Designing a minibinder for a DUF4332 domain

How can a small helical protein grip a surface that mixes positive charges, greasy side chains and exposed backbone? Each calls for different chemistry, and any polar group buried without a partner carries a cost. That is the problem posed by this site on a DUF4332 domain-containing protein from Ignavibacteriota.

Target sequence: MSILDDHSSHAAEQLEWRVSDLPMLRDGYADKLASAGITSFRDILSLATGPSDRRKLAQDLHMEETWLWSAVTATEMAVTLKLDKLTWQLLVNNGVYDARELGRCICSQLHRKLLAYKPVNHQARLTVPSIGKLQNLIDAALVSPRLITK

Starting binder, 72 residues: SADLERLLEPMRALKISPEQQARYRAIARMYLEGLGGEPLDDWTPEEIDHLQGLILEDFRNAEAARARRAAQ

Predicted complex (target, then binder):
């Protein structure tokens, strides 16, 4: 995939993020994925894009296939929308795991949910985007390409 | 309300028309509505500064778009 081979650091930042950055990560899953050579978002999009690959990984690593799908779509969302990490984590922590899901959101409803979110870390409150920025993200997500196969 | 006036503090430094002030205030009210009636008492000064910045950002973007349409 040409996007996976992009050598521009500005365009490929999200590909360098680590599996350990995933907010929905379960105990031991980072180590399991590392044993299969999956430690970065680039690895996720290279090795877990197809349903056969994900099923085999889930079986071999004793992981839930539905969790793996959510991790893959959350990774895709970060990469295709070029999200900064804190915005991406805010969305994932509020149940938005997929650009397709984001694109179907009603901006005012999602924004209200993000404002009401009570994180343990107060830094998350400082990451809530403006209404206009959130609408722009929703619009971009609606037309974003799908890089993975369910 | 006291919370609304707190969110409007940056507006008072702006030299804008009464119509623009009404639009700024409408944006600030949307943010307060988004909080579901939760008072700002529990918010830190840093968090309040962030909200004020978001409101100002939305206002400036909306006014720029309005100006572009008026120039067409």
């Amino acid at each position: 995939m040409s996007i996976l081979d992009d050598h521009s650091s500005h365009a490929a930042e999200q590909l360098e993020w680590r599996v350990s950055d995933l907010p929905m990560l379960r105990d031991g899953y980072a180590d399991k994925l590392a044993s299969a050579g999956i430690t970065s978002f680039r690895d996720i999009l290279s090795l877990a894009t197809g349903p056969s690959d994900r099923r085999k990984l889930a079986q071999d690593l004793h992981m839930e296939e539905t969790w793996l799908w959510s991790a893959v779509t959350a990774t895709e969302m970060a990469v295709t929308l070029k999200l900064d990490k804190l915005t991406w984590q805010l969305l994932v922590n509020n149940g938005v795991y997929d650009a397709r899901e984001l694109g179907r959101c009603i901006c005012s409803q999602l924004h209200r949910k993000l404002l009401a979110y009570k994180p343990v870390n107060h830094q998350a409150r400082l990451t809530v985007p403006s209404i206009g920025k959130l609408q722009n993200l929703i619009d971009a997500a609606l037309v974003s390409p799908r890089l993975i196969t369910k | 309300s006291a919370d609304l006036e707190r969110l409007l503090e940056p507006m008072r430094a702006l030299k804008i028309s009464p119509e623009q002030q009404a639009r700024y205030r409408a944006i600030a009210r949307m943010y307060l509505e988004g909080l579901g009636g939760e008072p700002l008492d529990d918010w830190t000064p840093e968090e309040i500064d962030h909200l004020q910045g978001l409101i100002l950002e939305d206002f400036r973007n909306a006014e720029a778009a309005r100006a572009r349409r008026a120039a067409q």

All structures here are computed, so every binding effect is a prediction and none is a measurement. Each step makes two swaps in the parent sequence, the best design so far, and is judged against it.

Step 1. Does the binder outperform its parent with E to Q at position 57 and D to H at position 58?

Prediction: No, it falls far behind. In the parent, both helix 3 acids hydrogen-bond to target S130, and D58 also bonds to the backbone of I131 and G132. A short carboxylate suits backbone NH groups, and histidine probably imitates it poorly. The variant has no reliable placement on the target.

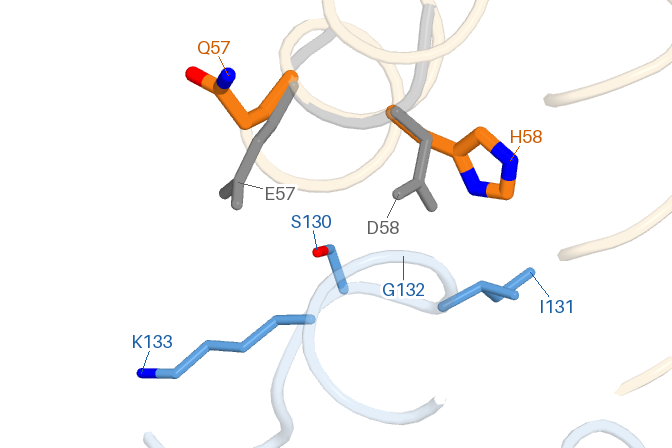
E to Q at 57 and D to H at 58, overlaid on the parent's pose near target S130, I131, G132 and K133, with old side chains gray, new ones orange and target residues blue. Only one of the repeated predictions is pictured each time, with dashes for its possible hydrogen bonds; a bond that most other predictions lack is treated as absent in the text.

Step 2. Is L to I at position 51, with E to R at position 57, affinity-enhancing, affinity-reducing or neutral?

Prediction: Strongly affinity-reducing, with no dependable pose. Binder L51, in helix 3, only grazes target L115. Arginine at 57 replaces a partner of target S130 and brings positive charge near K133, so repulsion may contribute.

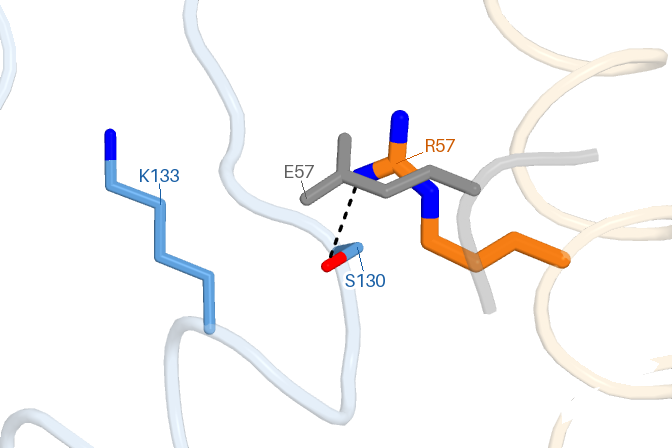
E to R at 57, beside target S130 and K133.

Step 3. With L to Y at position 8 and E to D at position 47, does the binder hold on any differently?

Prediction: Yes, it loses hold badly, and its placement becomes uncertain. Binder L8, in helix 1, has no lasting target contact. E47, in helix 3, lies against target R125 and L126 and forms a salt bridge with R125. Aspartate may be too short for this, though tyrosine could also disturb the fold.

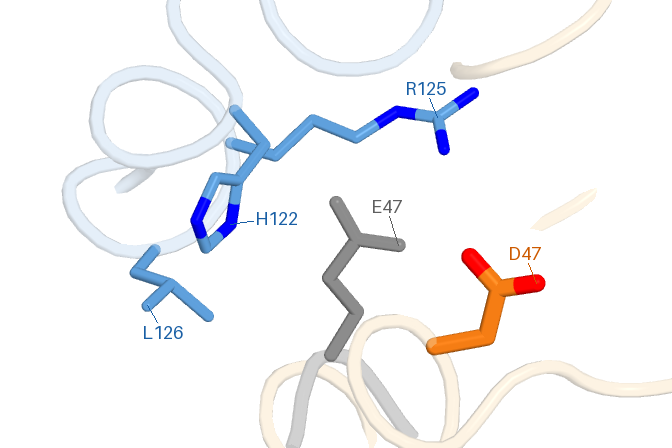
E to D at 47, overlaid on the parent's pose near target H122, R125 and L126.

Step 4. After Y to L at position 31 and G to R at position 34, is binding more or less avid?

Prediction: Much less avid, with no trustworthy pose. Binder Y31, in helix 2, nestles against target H111, L115 and I131 and hydrogen-bonds to the I131 backbone, a bond leucine's side chain cannot make. G34 skims target R112 and L115, where arginine may add crowding and repulsion.

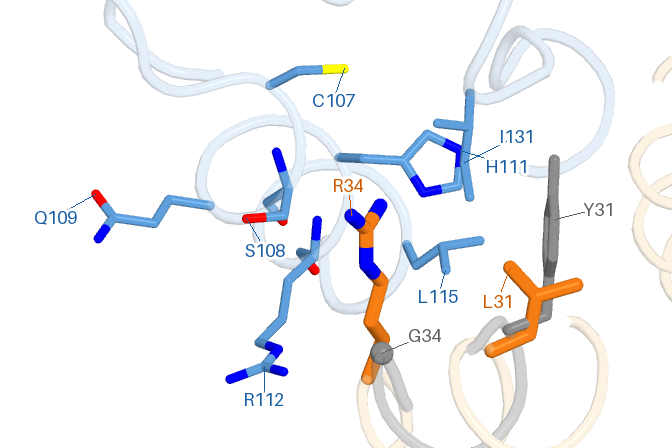
Y to L at 31 and G to R at 34, overlaid on the parent's pose near target H111, R112, L115 and I131.

Step 5. In which direction do Y to F at position 31 and E to Q at position 33 push binding?

Prediction: Sharply downward, leaving the pose unresolved. Phenylalanine keeps the ring but lacks the hydroxyl for bonding to target I131. Glutamine removes the charge behind the salt bridge from binder E33, in helix 2, to target R112. This pair cannot separate the two losses.

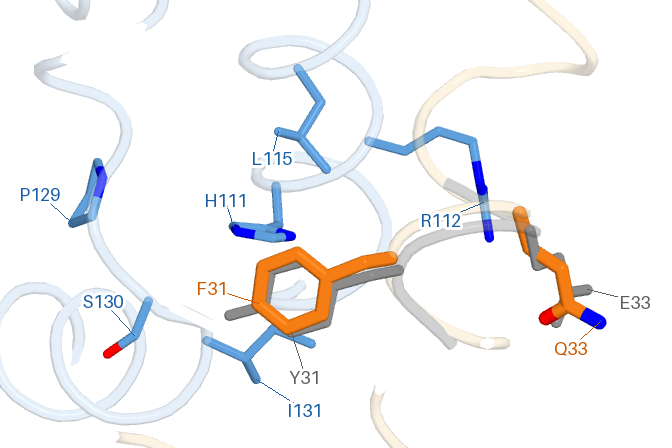
Y to F at 31 and E to Q at 33, near target H111, R112, L115 and I131.

Step 6. Up, down or flat: how does binding respond to L to H at position 35 and E to Q at position 57?

Prediction: Far down, with no settled pose. Binder L35, in helix 2, brushes target L115, a greasy neighbor for polar histidine. Glutamine at 57 could in principle still bond to target S130, so the contacts leave a drop this large unexplained.

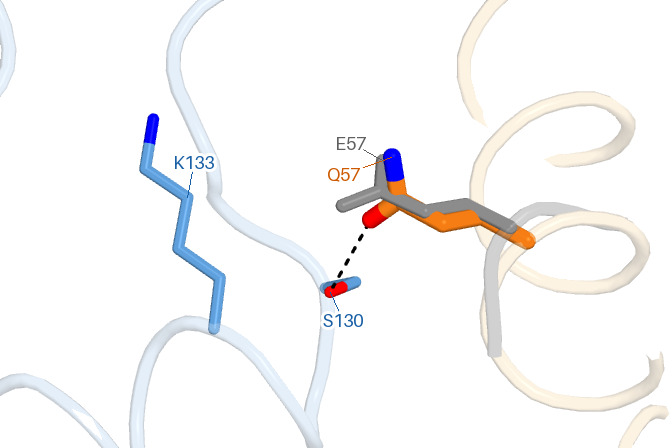
E to Q at 57, beside target S130 and K133.

Step 7. Does the binder outperform its parent with E to A at position 33 and H to F at position 50?

Prediction: No, it is about on par, and the parent stays. A33 loses the salt bridge to target R112. In helix 3, H50 hydrogen-bonds to the backbone of target L126 and V128, whereas F50 rests against L126, T127 and V128. Binder E57 and D58 also lose packing against S130. Ring contact may compensate for the lost bonds, and the R112 bridge looks dispensable.

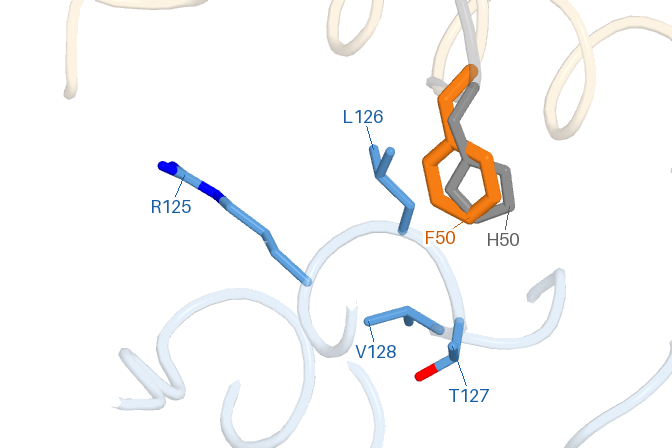
H to F at 50, beside target R125, L126, T127 and V128.

Step 8. Is W to L at position 43, with D to N at position 58, affinity-enhancing, affinity-reducing or neutral?

Prediction: Strongly affinity-reducing, with no credible placement. Binder W43, in a loop, lies against target R125, and leucine lacks the aromatic face that suits arginine. Asparagine at 58 keeps aspartate's size but probably accepts bonds from the target's I131 and G132 backbone less well.

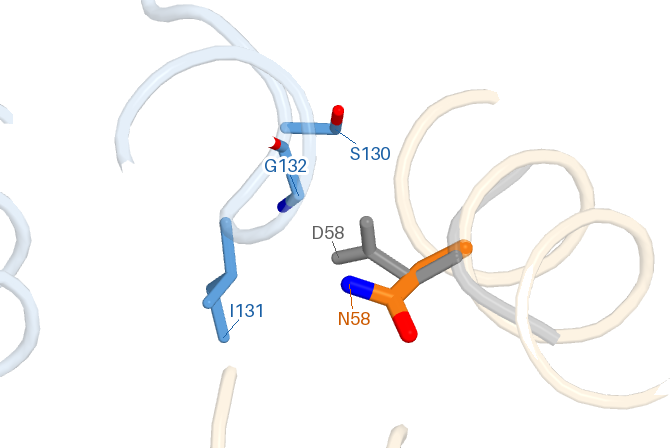
D to N at 58, overlaid on the parent's pose near target S130, I131 and G132.

Step 9. With Y to I at position 31 and E to W at position 38, does the binder hold on any differently?

Prediction: Yes, it holds far worse and finds no clear pose. Isoleucine offers target H111, L115 and I131 neither ring nor hydroxyl. Tryptophan cannot replace the salt bridges from the binder's loop residue E38 to target K118 and R125. Either loss could be responsible.

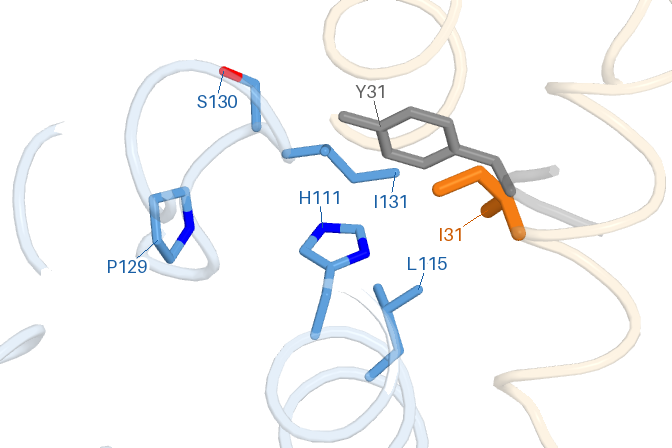
Y to I at 31, near target H111, L115 and I131.

Step 10. After E to V at position 46 and D to H at position 58, is binding more or less avid?

Prediction: Much less avid, and the pose is uncertain. Binder E46 leans on target L126 from helix 3, and valine is shorter and less suited to a helix. Histidine again displaces the aspartate that bonds to target S130, I131 and G132, adding to the suspicion that D58 matters.

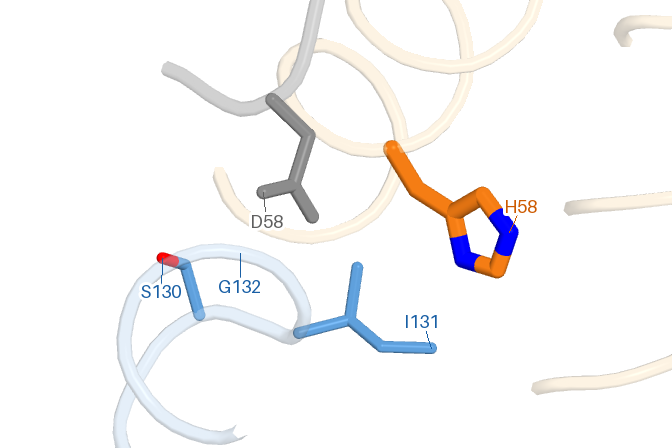
D to H at 58, beside target S130, I131 and G132.

Step 11. In which direction do H to Q at position 50 and L to Q at position 54 push binding?

Prediction: Steeply downward, with no reliable pose. Binder H50 touches target L126 as well as bonding to backbone, while L54, a helical turn away, covers P129 and S130. Two flexible glutamines may fit this stretch less snugly.

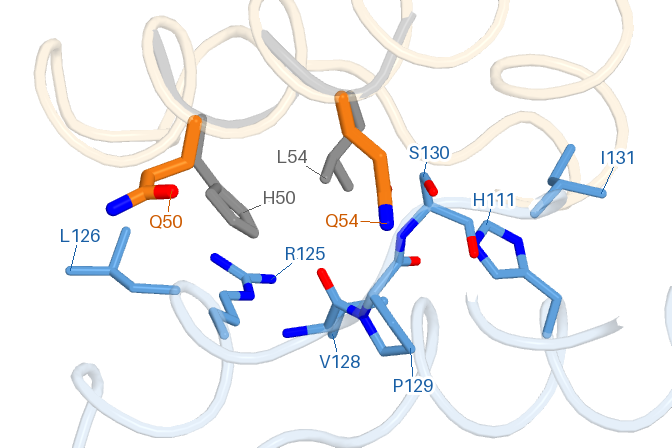
H to Q at 50 and L to Q at 54, overlaid on the parent's pose near target L126, V128, P129 and S130.

Step 12. Up, down or flat: how does binding respond to E to F at position 33 and E to N at position 57?

Prediction: Far down, with no dependable placement. Phenylalanine forfeits the bridge to target R112, but so does the tolerated alanine of step 7. Its bulk, or the loss of reach and charge at 57 near target S130, is a likelier cause.

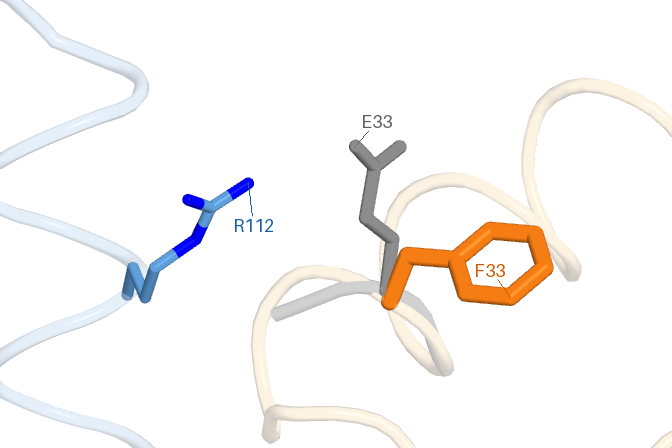
E to F at 33, overlaid on the parent's pose near target R112.

Step 13. Does the binder outperform its parent with E to R at position 38 and E to Y at position 57?

Prediction: No, it does far worse and lacks a clear pose. Arginine puts positive charge where E38 pairs with target K118 and R125, which should repel. Tyrosine also removes the acid beside target S130.

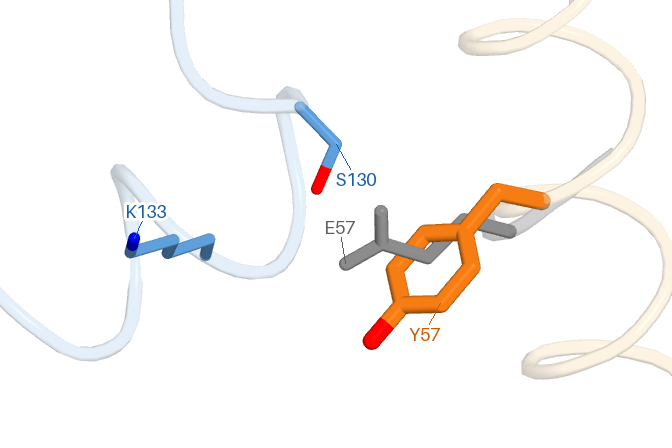
E to Y at 57, beside target S130 and K133.

Step 14. Is E to D at position 33, with L to N at position 54, affinity-enhancing, affinity-reducing or neutral?

Prediction: Strongly affinity-enhancing, and this becomes the parent sequence. Binder D33 gives up the salt bridge and only grazes target R112. N54 trades leucine's contact with target P129 for a hydrogen bond to the V128 backbone, while still touching S130. A short amide satisfying exposed backbone is a plausible reason, although neither swap is tested alone. Elsewhere, binder D42 replaces E38 in bridging to R125, D58 loses its bond to S130, and E57 loses packing there.

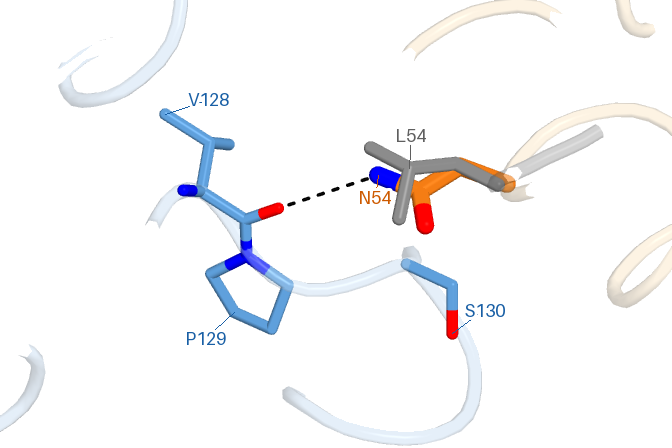
L to N at 54, beside target V128, P129 and S130.

Step 15. With Y to Q at position 31 and H to N at position 50, does the binder hold on any differently?

Prediction: Yes, it holds far worse than the new parent, with no settled pose. Both amides can hydrogen-bond, but they probably cannot replace the rings that meet target H111, L115 and I131 from position 31 and L126 from position 50.

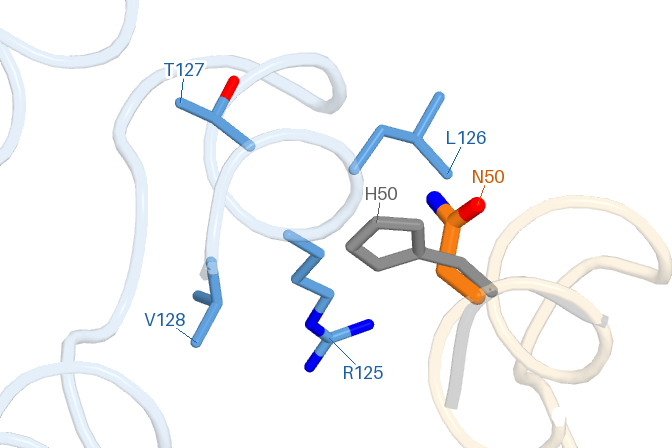
H to N at 50, overlaid on the parent's pose near target R125, L126, T127 and V128.

Step 16. After E to M at position 57 and D to H at position 58, is binding more or less avid?

Prediction: Much less avid, with no trustworthy placement. In this parent, E57 bonds to target S130 and forms a salt bridge with K133, while D58 bonds to the I131 and G132 backbone. Methionine and histidine strip both negative charges from this patch, which may explain the loss.

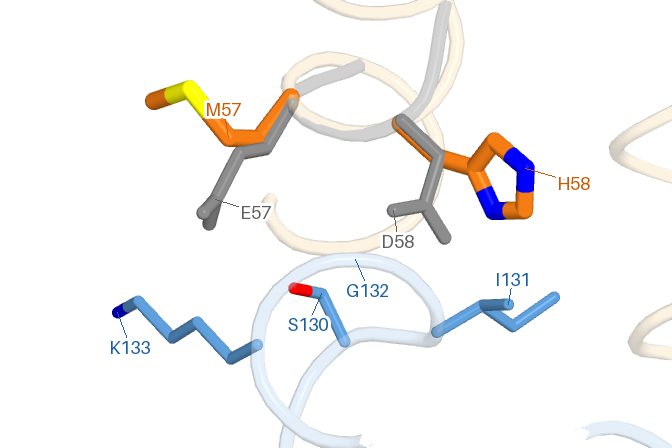
E to M at 57 and D to H at 58, overlaid on the parent's pose near target S130, I131, G132 and K133.

Step 17. In which direction do D to N at position 33 and E to S at position 47 push binding?

Prediction: Sharply downward. Binder N33 loses only a faint touch on target R112. E47 bonds to target H122, bridges to R125 and lies against L126, whereas S47 merely skims H122 and L126, making it the likelier cause. Binder D42 loses R125, E46 loses L126 and Y31 loses packing against I131. New bonds from Y31 to H111, the L35 backbone to K118 and E38 to R125 apparently do not compensate.

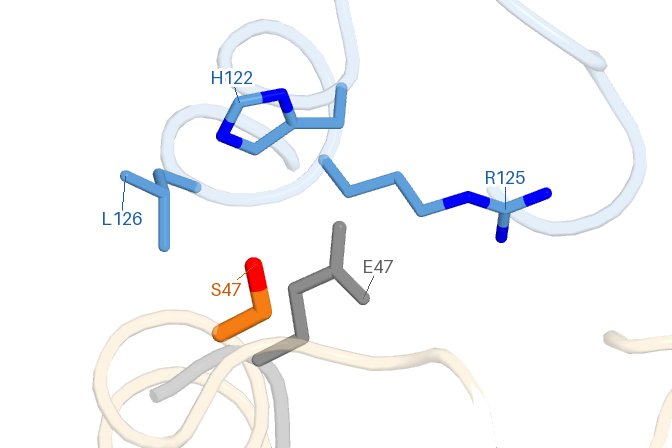
E to S at 47, beside target H122, R125 and L126.

Step 18. Up, down or flat: how does binding respond to M to Q at position 30 and G to S at position 34?

Prediction: Up, and this becomes the parent sequence. In helix 2, binder Q30 brushes target I131 just as methionine does. G34 only skims target R112, L115 and A116, but S34 touches H111 and hydrogen-bonds to it. That small hydroxyl may explain the gain, though Q30 could contribute. Binder E38 regains R125 from D42, D58 takes over the S130 bond from E57, and L35 loses contact with L115.

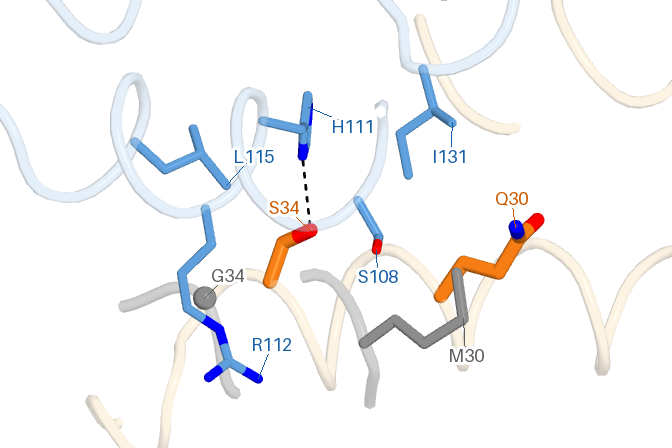
M to Q at 30 and G to S at 34, near target H111, R112, L115 and I131.

Step 19. Does the binder outperform its parent with Q to F at position 52 and D to Q at position 58?

Prediction: No, it falls far behind and has no reliable pose. Binder Q52, in helix 3, makes no lasting target contact. Longer, uncharged glutamine at 58 probably cannot reproduce aspartate's bonds to target S130 and the I131 and G132 backbone, though an indirect effect of phenylalanine remains possible.

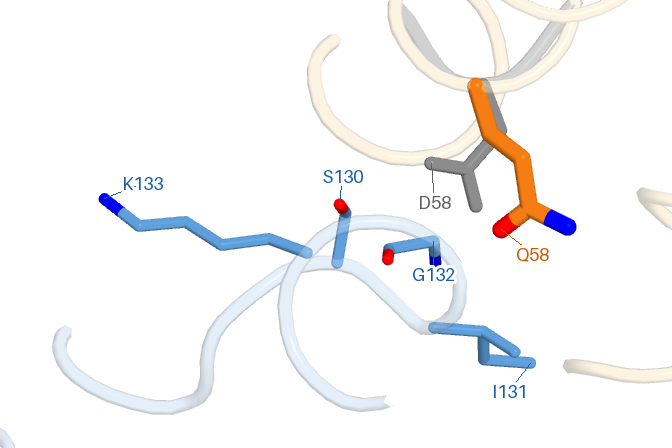
D to Q at 58, overlaid on the parent's pose near target S130, I131, G132 and K133.

The best design comes from step 18 and carries Q30, D33, S34 and N54. It is predicted to bind far better than the start, with a confidently modelled interface.

Final binder: SADLERLLEPMRALKISPEQQARYRAIARQYLDSLGGEPLDDWTPEEIDHLQGNILEDFRNAEAARARRAAQ

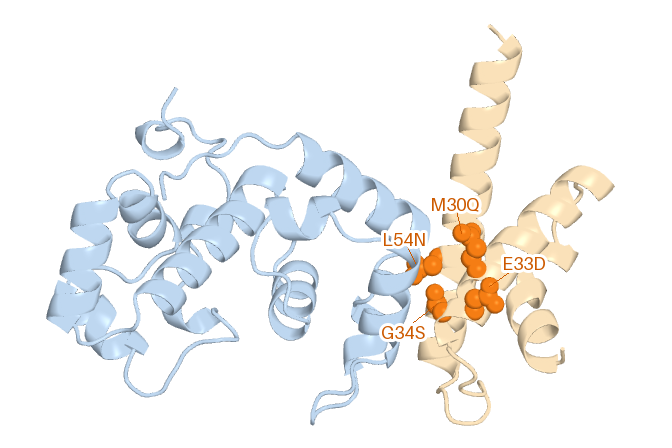
The whole final complex, with the target pale blue, the binder pale orange and side chains that differ from the start as orange spheres.

What does this target want? Because swaps come in pairs, each preference is an inference. The predictions favor binder side chains that satisfy the target's exposed backbone: tyrosine at 31 for I131, a short amide at 54 for V128, and aspartate at 58 for I131 and G132. Position 50 appears to need a ring against target L126, either histidine or possibly phenylalanine. Small, polar serine at 34 suits target H111.

Around target K118 and R125, the predictions favor glutamates at binder positions 38 and 47 and tryptophan at 43, with E46 and L51 adding contact to target L126 and L115. The salt bridge from position 33 to R112 appears optional. They argue against adding arginine near the target's positive charges, shortening E47, or replacing Y31 or D58. Glutamate is also the safer choice at 57, since every variant replacing it is predicted to bind far worse, although the final contacts do not explain why.